Editing a minibinder against retinoic acid receptor responder protein 2

The target is retinoic acid receptor responder protein 2.

Target sequence: MCRKEMRQLLLPLALWLSALGPTGTGGDELSVPQQRGLQVALEKFHNHPPVQWAFKETGVDTASDTSFPGGTFVRLEFGLQQTSCRKKDWRNTECKVKPNGRKRNCLACIKFDSKDRILKQMIHCPIGPPWSQRDPEGQQETQCTQVERAGEEPQSFYFPGTYAFSRSHSSG

Starting binder sequence: SLEEILRKLKITQRRVRYLRDQLARSSSPKERERLLEQLAFQRLQYEFQMERFYDQPDQQSEEAKEIGRLEKKIYRRLYQ

Modelled complex:
Amino acid sequence: MCRKEMRQLLLPLALWLSALGPTGTGGDELSVPQQRGLQVALEKFHNHPPVQWAFKETGVDTASDTSFPGGTFVRLEFGLQQTSCRKKDWRNTECKVKPNGRKRNCLACIKFDSKDRILKQMIHCPIGPPWSQRDPEGQQETQCTQVERAGEEPQSFYFPGTYAFSRSHSSG
Amino acid sequence: SLEEILRKLKITQRRVRYLRDQLARSSSPKERERLLEQLAFQRLQYEFQMERFYDQPDQQSEEAKEIGRLEKKIYRRLYQ
């Protein structure tokens, strides 16, 4: 009886979340922090001065969120594809992906504090061919680790529970 | 034009090489921070020109091919 009632109560919440995500985000797979992180990443991407066009997310390859004493760390790997809209219209759901539009593969790392404010972020969406997507020197992973540690006291790494379990998924 | 994009990328390549060489010699945290800020500016210039290049209709000329070679050289020094 309680389980059935919990299922009925969760349906309205699921409908609300589906209104956010049916258009190519894989939204039914992303957690709330991961969804928030994706929106932050999309905003940061479109605010980057060299970017001229609006891009839509075409799939999330990996996603995780991890709790720390200082906040929540989100890591996302996702694809973008150019639309026919200018970058100022990137939120417009009527912008169509161009069939042969340029694609980007992105890594986003965002640290939120306990009030969901951004402590630090790194967004890397290199322009160019597939070889530009690699991180052979580990530079992007080093920057992502720095984001993860934002807001943490050095002593917090030595206490039990500092490294909380993370959730991850891929939309592959 | 491809000629203007190529000209600006050659300038960016020289500046990026110089800045990376200076970083290799520097041990001062303050000087390294300054060099990294200048390198970040050169990354924006590179990205502006690459956005312009990929919007160009001609991707097959000798100038376009040279831009592709410069792209690899500059990318390695900016993101290695």

All structures here are models, and the effects on binding are estimated from them without any experimental test.

The first round changes Lys72 to Asp in the binder's third helix, and computed binding stays about level. Both side chains rest against the target's Trp131. The binder shifts, and its Tyr46 gains a hydrogen bond to the backbone of target Ile127 while its Glu71 meets target Gly128 and Pro129. These gains bring no net benefit, so the starting design remains the incumbent, the best design so far and the basis for the next edit.

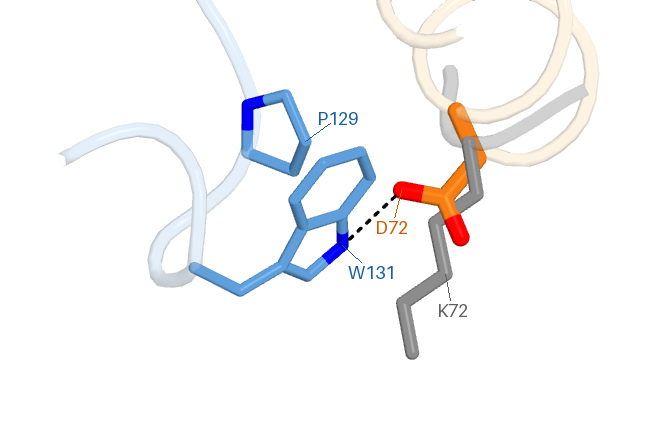
Lys72 to Asp, with the old side chain in gray, the new one in orange, and target Pro129 and Trp131 in blue. Here and below, any dashes link polar atoms that lie close in one sampled model; the text goes by what most predictions agree on, which may be fewer bonds.

Round two pairs Glu51 to Asp with Tyr54 to Phe in the second helix. Computed binding goes down sharply. In the incumbent, Glu51 forms salt bridges with target Arg102 and Arg104, and Tyr54 lies against target Arg102, Ile127 and Gly128. The variant has no reliable bound structure. The shorter acid, the missing hydroxyl or both could be responsible.

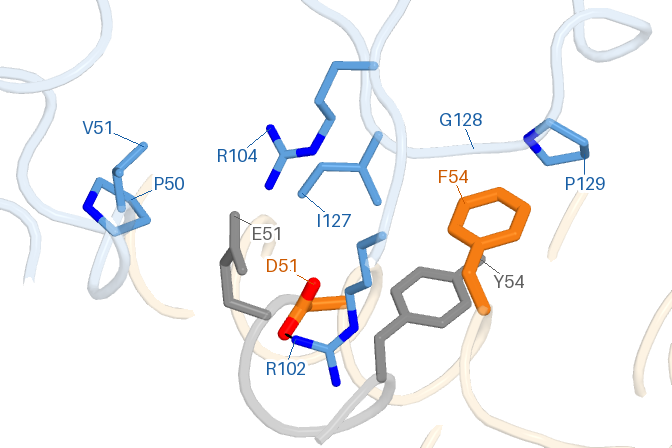
Glu51 to Asp and Tyr54 to Phe, shown with target Pro50, Arg102, Arg104 and Ile127.

Leu44 to Tyr and Tyr54 to Met, in the same helix, also send computed binding far down. Leu44 normally touches target Pro50, but now the binder cannot be placed with confidence. Extra bulk at 44 or loss of the ring at 54 may be the cause, and this round cannot separate them.

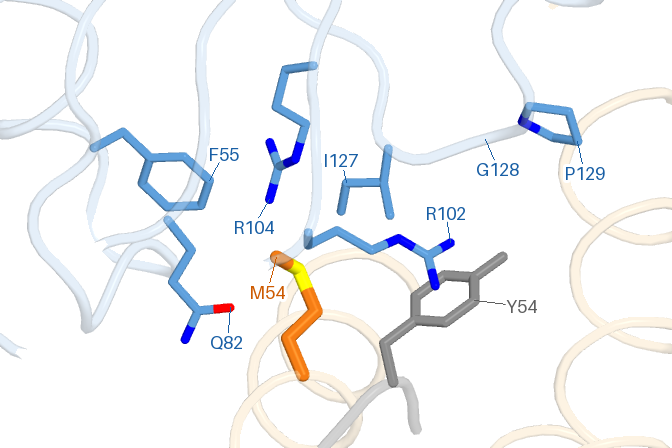
Tyr54 to Met, shown with target Arg102, Arg104, Ile127 and Gly128.

With Glu47 to Asn alone, computed binding falls steeply. This second-helix glutamate hydrogen bonds to target His48 and leans on target Pro50, and without it the model finds no convincing placement. Asparagine is shorter and uncharged, so it probably cannot engage the histidine in the same way.

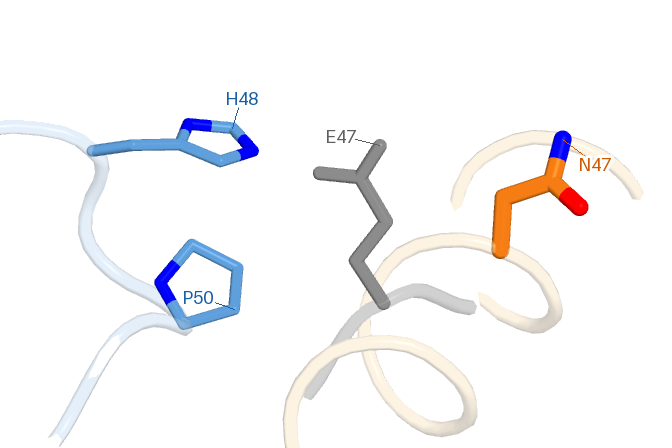
Glu47 to Asn beside target His48 and Pro50.

Round five changes Glu71 to Trp in the third helix, and computed binding goes down. The glutamate sits against target Trp131, whereas the new ring lies on target Gly128 and Pro129. The binder moves, gaining the Tyr46 hydrogen bond but losing contact between its Glu51 and target Ile127. The large ring may fit only at the expense of the second helix.

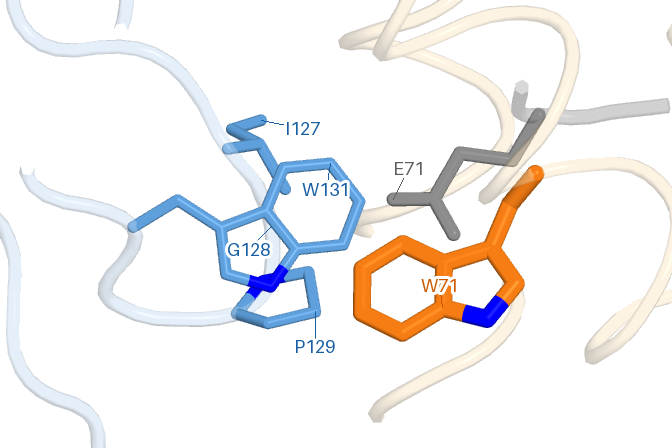
Glu71 to Trp among target Ile127, Gly128, Pro129 and Trp131.

Next comes Glu51 to Thr, which lowers computed binding greatly. Besides its salt bridges, Glu51 makes contact with target Pro50 and Ile127. No dependable complex emerges with threonine, which presumably lacks both the reach and the charge to pair with the target's arginines.

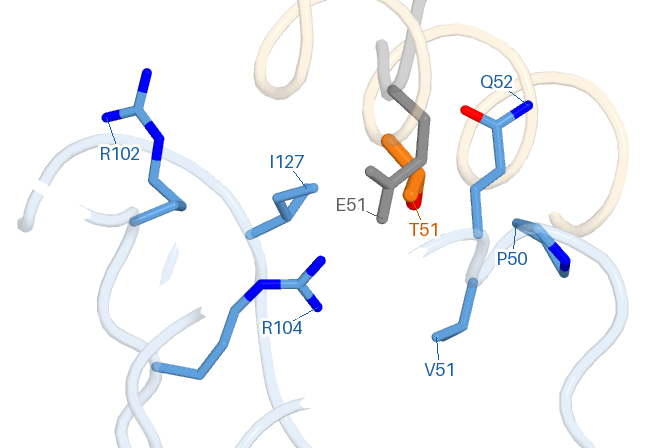
Glu51 to Thr, shown with target Pro50, Arg102, Arg104 and Ile127.

Changing Tyr75 to Asp in the third helix takes computed binding down. Tyrosine touches target Trp131 and Ser132 and hydrogen bonds to the serine's backbone. Aspartate trades all this for a salt bridge with target Arg134, which apparently does not repay the loss.

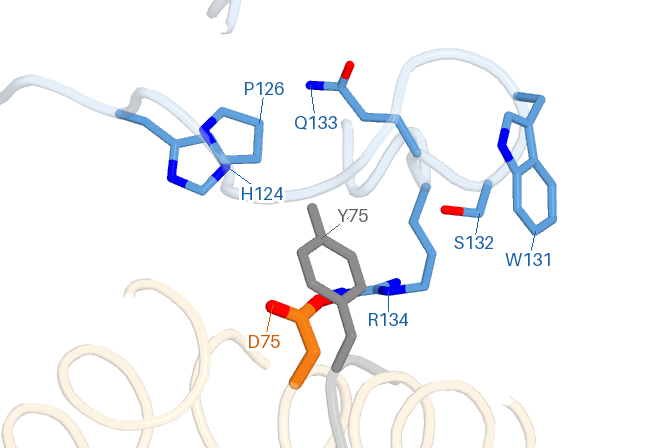
Tyr75 to Asp near target Trp131, Ser132 and Arg134.

Round eight combines Phe48 to Asp with Tyr54 to Leu, and computed binding drops a long way. In the incumbent's second helix, Phe48 covers target Pro49 and Pro50. The variant's position is uncertain. A charge is likely a poor partner for nonpolar proline rings, although the edit at 54 may share the blame.

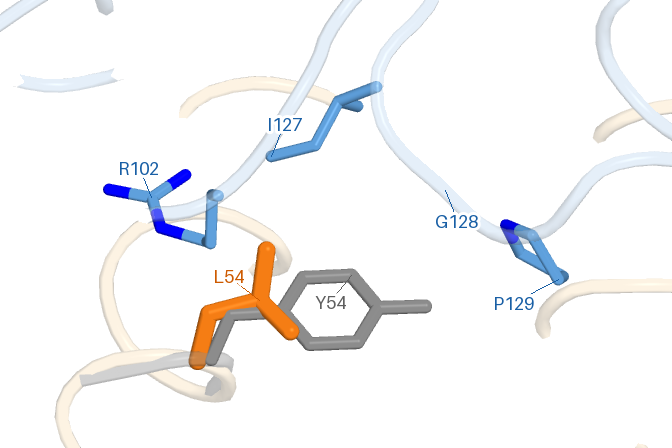
Tyr54 to Leu, with the variant laid onto the earlier design's pose beside target Arg102, Ile127, Gly128 and Pro129.

After Glu51 to Trp, computed binding is again far lower. No trustworthy bound arrangement replaces the one held by the salt bridges. Since a small neutral residue and a large one both fail here, as does aspartate in a paired edit, the site seems to need glutamate's charge and perhaps its length.

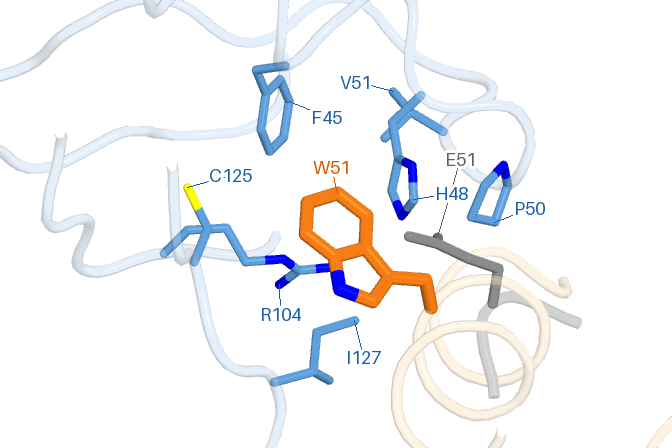
Glu51 to Trp, shown with target His48, Pro50, Arg104 and Ile127.

Tyr75 to His leaves computed binding essentially unchanged, and the incumbent stays. Histidine preserves the contacts with target Trp131 and Ser132, including the backbone hydrogen bond. Set against aspartate, this suggests that a ring with a polar group suits the position.

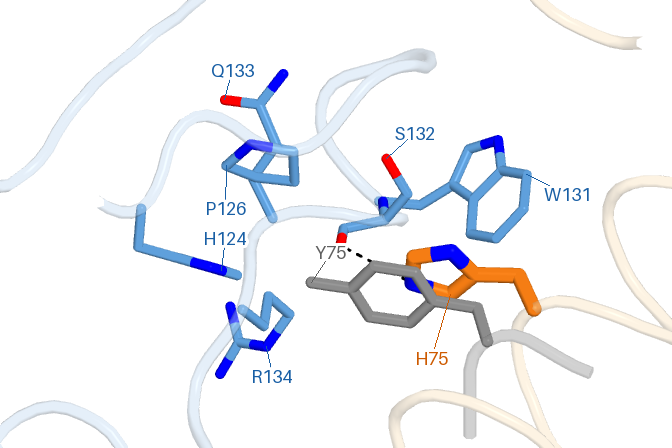
Tyr75 to His near target Pro126, Trp131 and Ser132.

Round eleven tries Phe48 to Leu, and computed binding plunges. With the ring over target Pro49 and Pro50 gone, the model cannot settle on a complex. Aromatic faces stack well on prolines, so being hydrophobic may not be enough here.

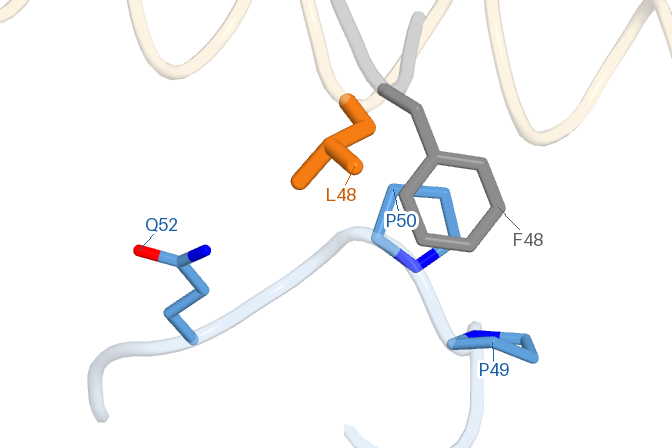
Phe48 to Leu beside target Pro49, Pro50 and Gln52.

With Lys72 to Val, computed binding goes up. Valine keeps lysine's contact with target Trp131 and adds target Pro129. Binder Tyr46 now rests on target Ile127 and bonds to its backbone, and binder Glu71 reaches target Gly128, though binder Tyr75 leaves Trp131. Aspartate at 72 also recruits Tyr46 without any benefit, so the likelier explanation is a compact nonpolar side chain against the proline and tryptophan. This design becomes the incumbent.

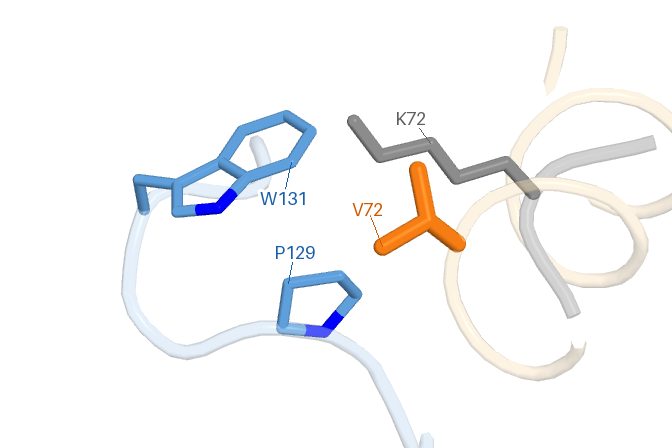
Lys72 to Val beside target Pro129 and Trp131.

On that background, Phe48 to Met brings computed binding down. Methionine still touches target Pro50 but misses target Pro49. As with leucine, a nonaromatic side chain seems a poor substitute for a flat ring spanning the prolines.

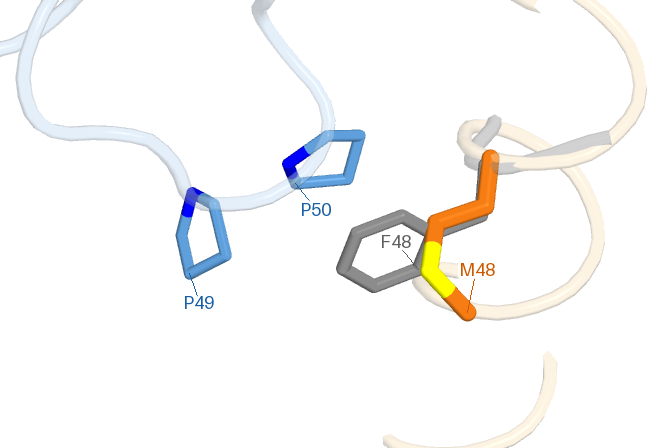
Phe48 to Met beside target Pro49 and Pro50.

Round fourteen joins Leu44 to His with Gln80 to Tyr, at the binder's C-terminal end. Computed binding goes down heavily. Histidine keeps leucine's contact with target Pro50 and adds target His48, while either residue at 80 touches target Pro136. Binder Phe48, however, loses target Pro49. That may contribute, but the contacts do not fully explain so large a drop, and neither edit is tested alone.

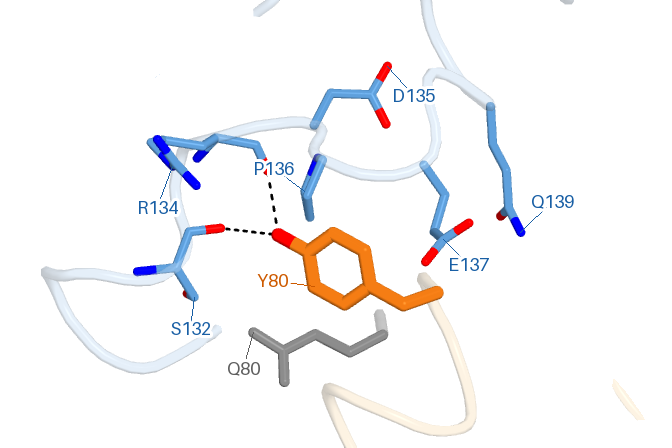
Gln80 to Tyr near target Arg134, Pro136 and Glu137.

Gly68 to Leu and Glu71 to Ala, made together in the third helix, raise computed binding. Glycine has no stable contact, whereas leucine reaches target Pro129. Alanine keeps glutamate's contact with that proline and gives up target Gly128, which binder Tyr54 now touches and engages through a backbone hydrogen bond. Binder Val72 adds target Ser132. Some packing is lost, that of binder Tyr46 and Tyr75 with target Ile127 and of binder Asp55 with target Trp53. A more nonpolar surface around Pro129 may help, as may replacing a glycine within a helix, but the credit belongs to the pair. Both edits join Val72 in the incumbent.

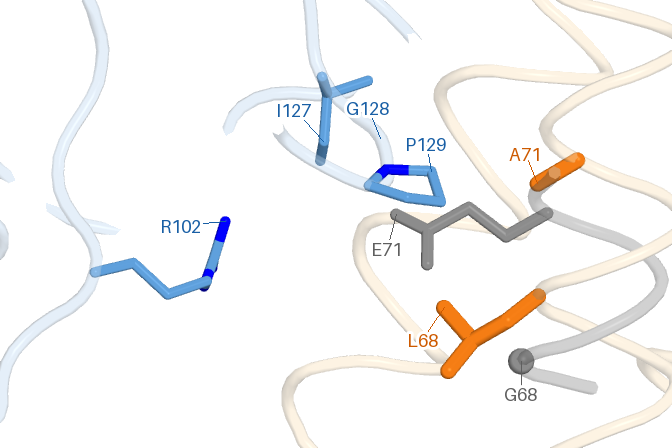
Gly68 to Leu and Glu71 to Ala, shown with target Ile127, Gly128 and Pro129.

Gln22 to Arg, in the first helix, makes no appreciable difference to computed binding. Neither residue is in lasting contact with the target, which probably explains the result, and the edit is not kept.

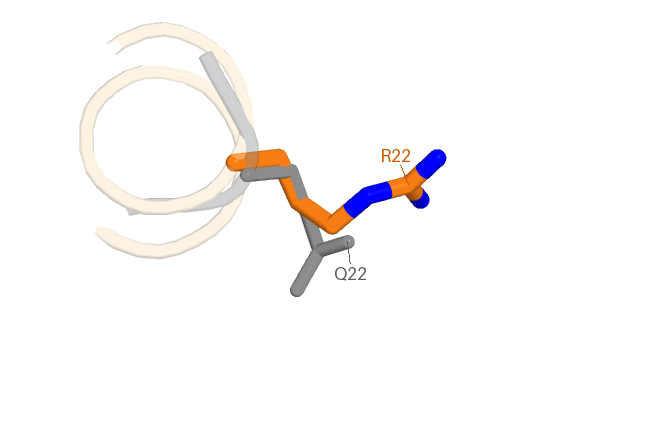
Gln22 to Arg, with no target residue close enough to be drawn.

The best design overall carries Gly68 to Leu, Glu71 to Ala and Lys72 to Val. Its computed binding is far above that of the start, and its interface is predicted with confidence.

Final binder sequence: SLEEILRKLKITQRRVRYLRDQLARSSSPKERERLLEQLAFQRLQYEFQMERFYDQPDQQSEEAKEILRLAVKIYRRLYQ

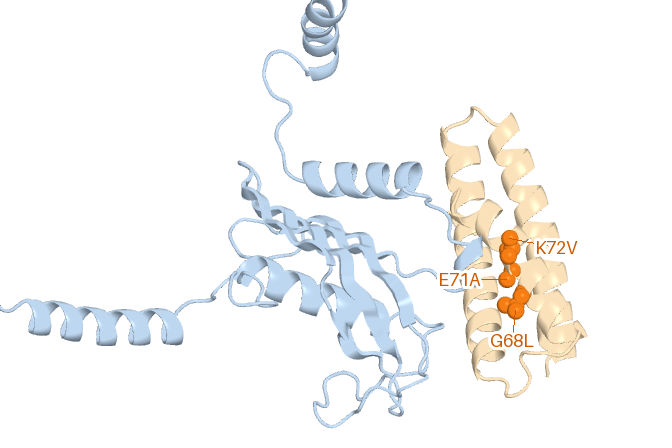
The final complex, with the target in pale blue, the binder in pale orange and the side chains that differ from the start as orange spheres.

Against this target, the predictions favor preserving the binder's second helix. That means Glu47 for target His48, an aromatic Phe48 over target Pro49 and Pro50, and a long acidic Glu51 for target Arg102 and Arg104, with binder Asp55 also pairing with Arg102. Binder Leu44 and Tyr54 are sensible to keep, although they are only ever changed in paired edits.

On the third helix, the predictions favor nonpolar residues around target Pro129 and Trp131: leucine at 68 together with alanine at 71, and valine at 72. Binder position 75 suits a polar ring such as tyrosine or histidine. The edits to avoid are those that remove the glutamate at 47 or 51, take the ring from 48, or put tryptophan at 71 or aspartate at 75.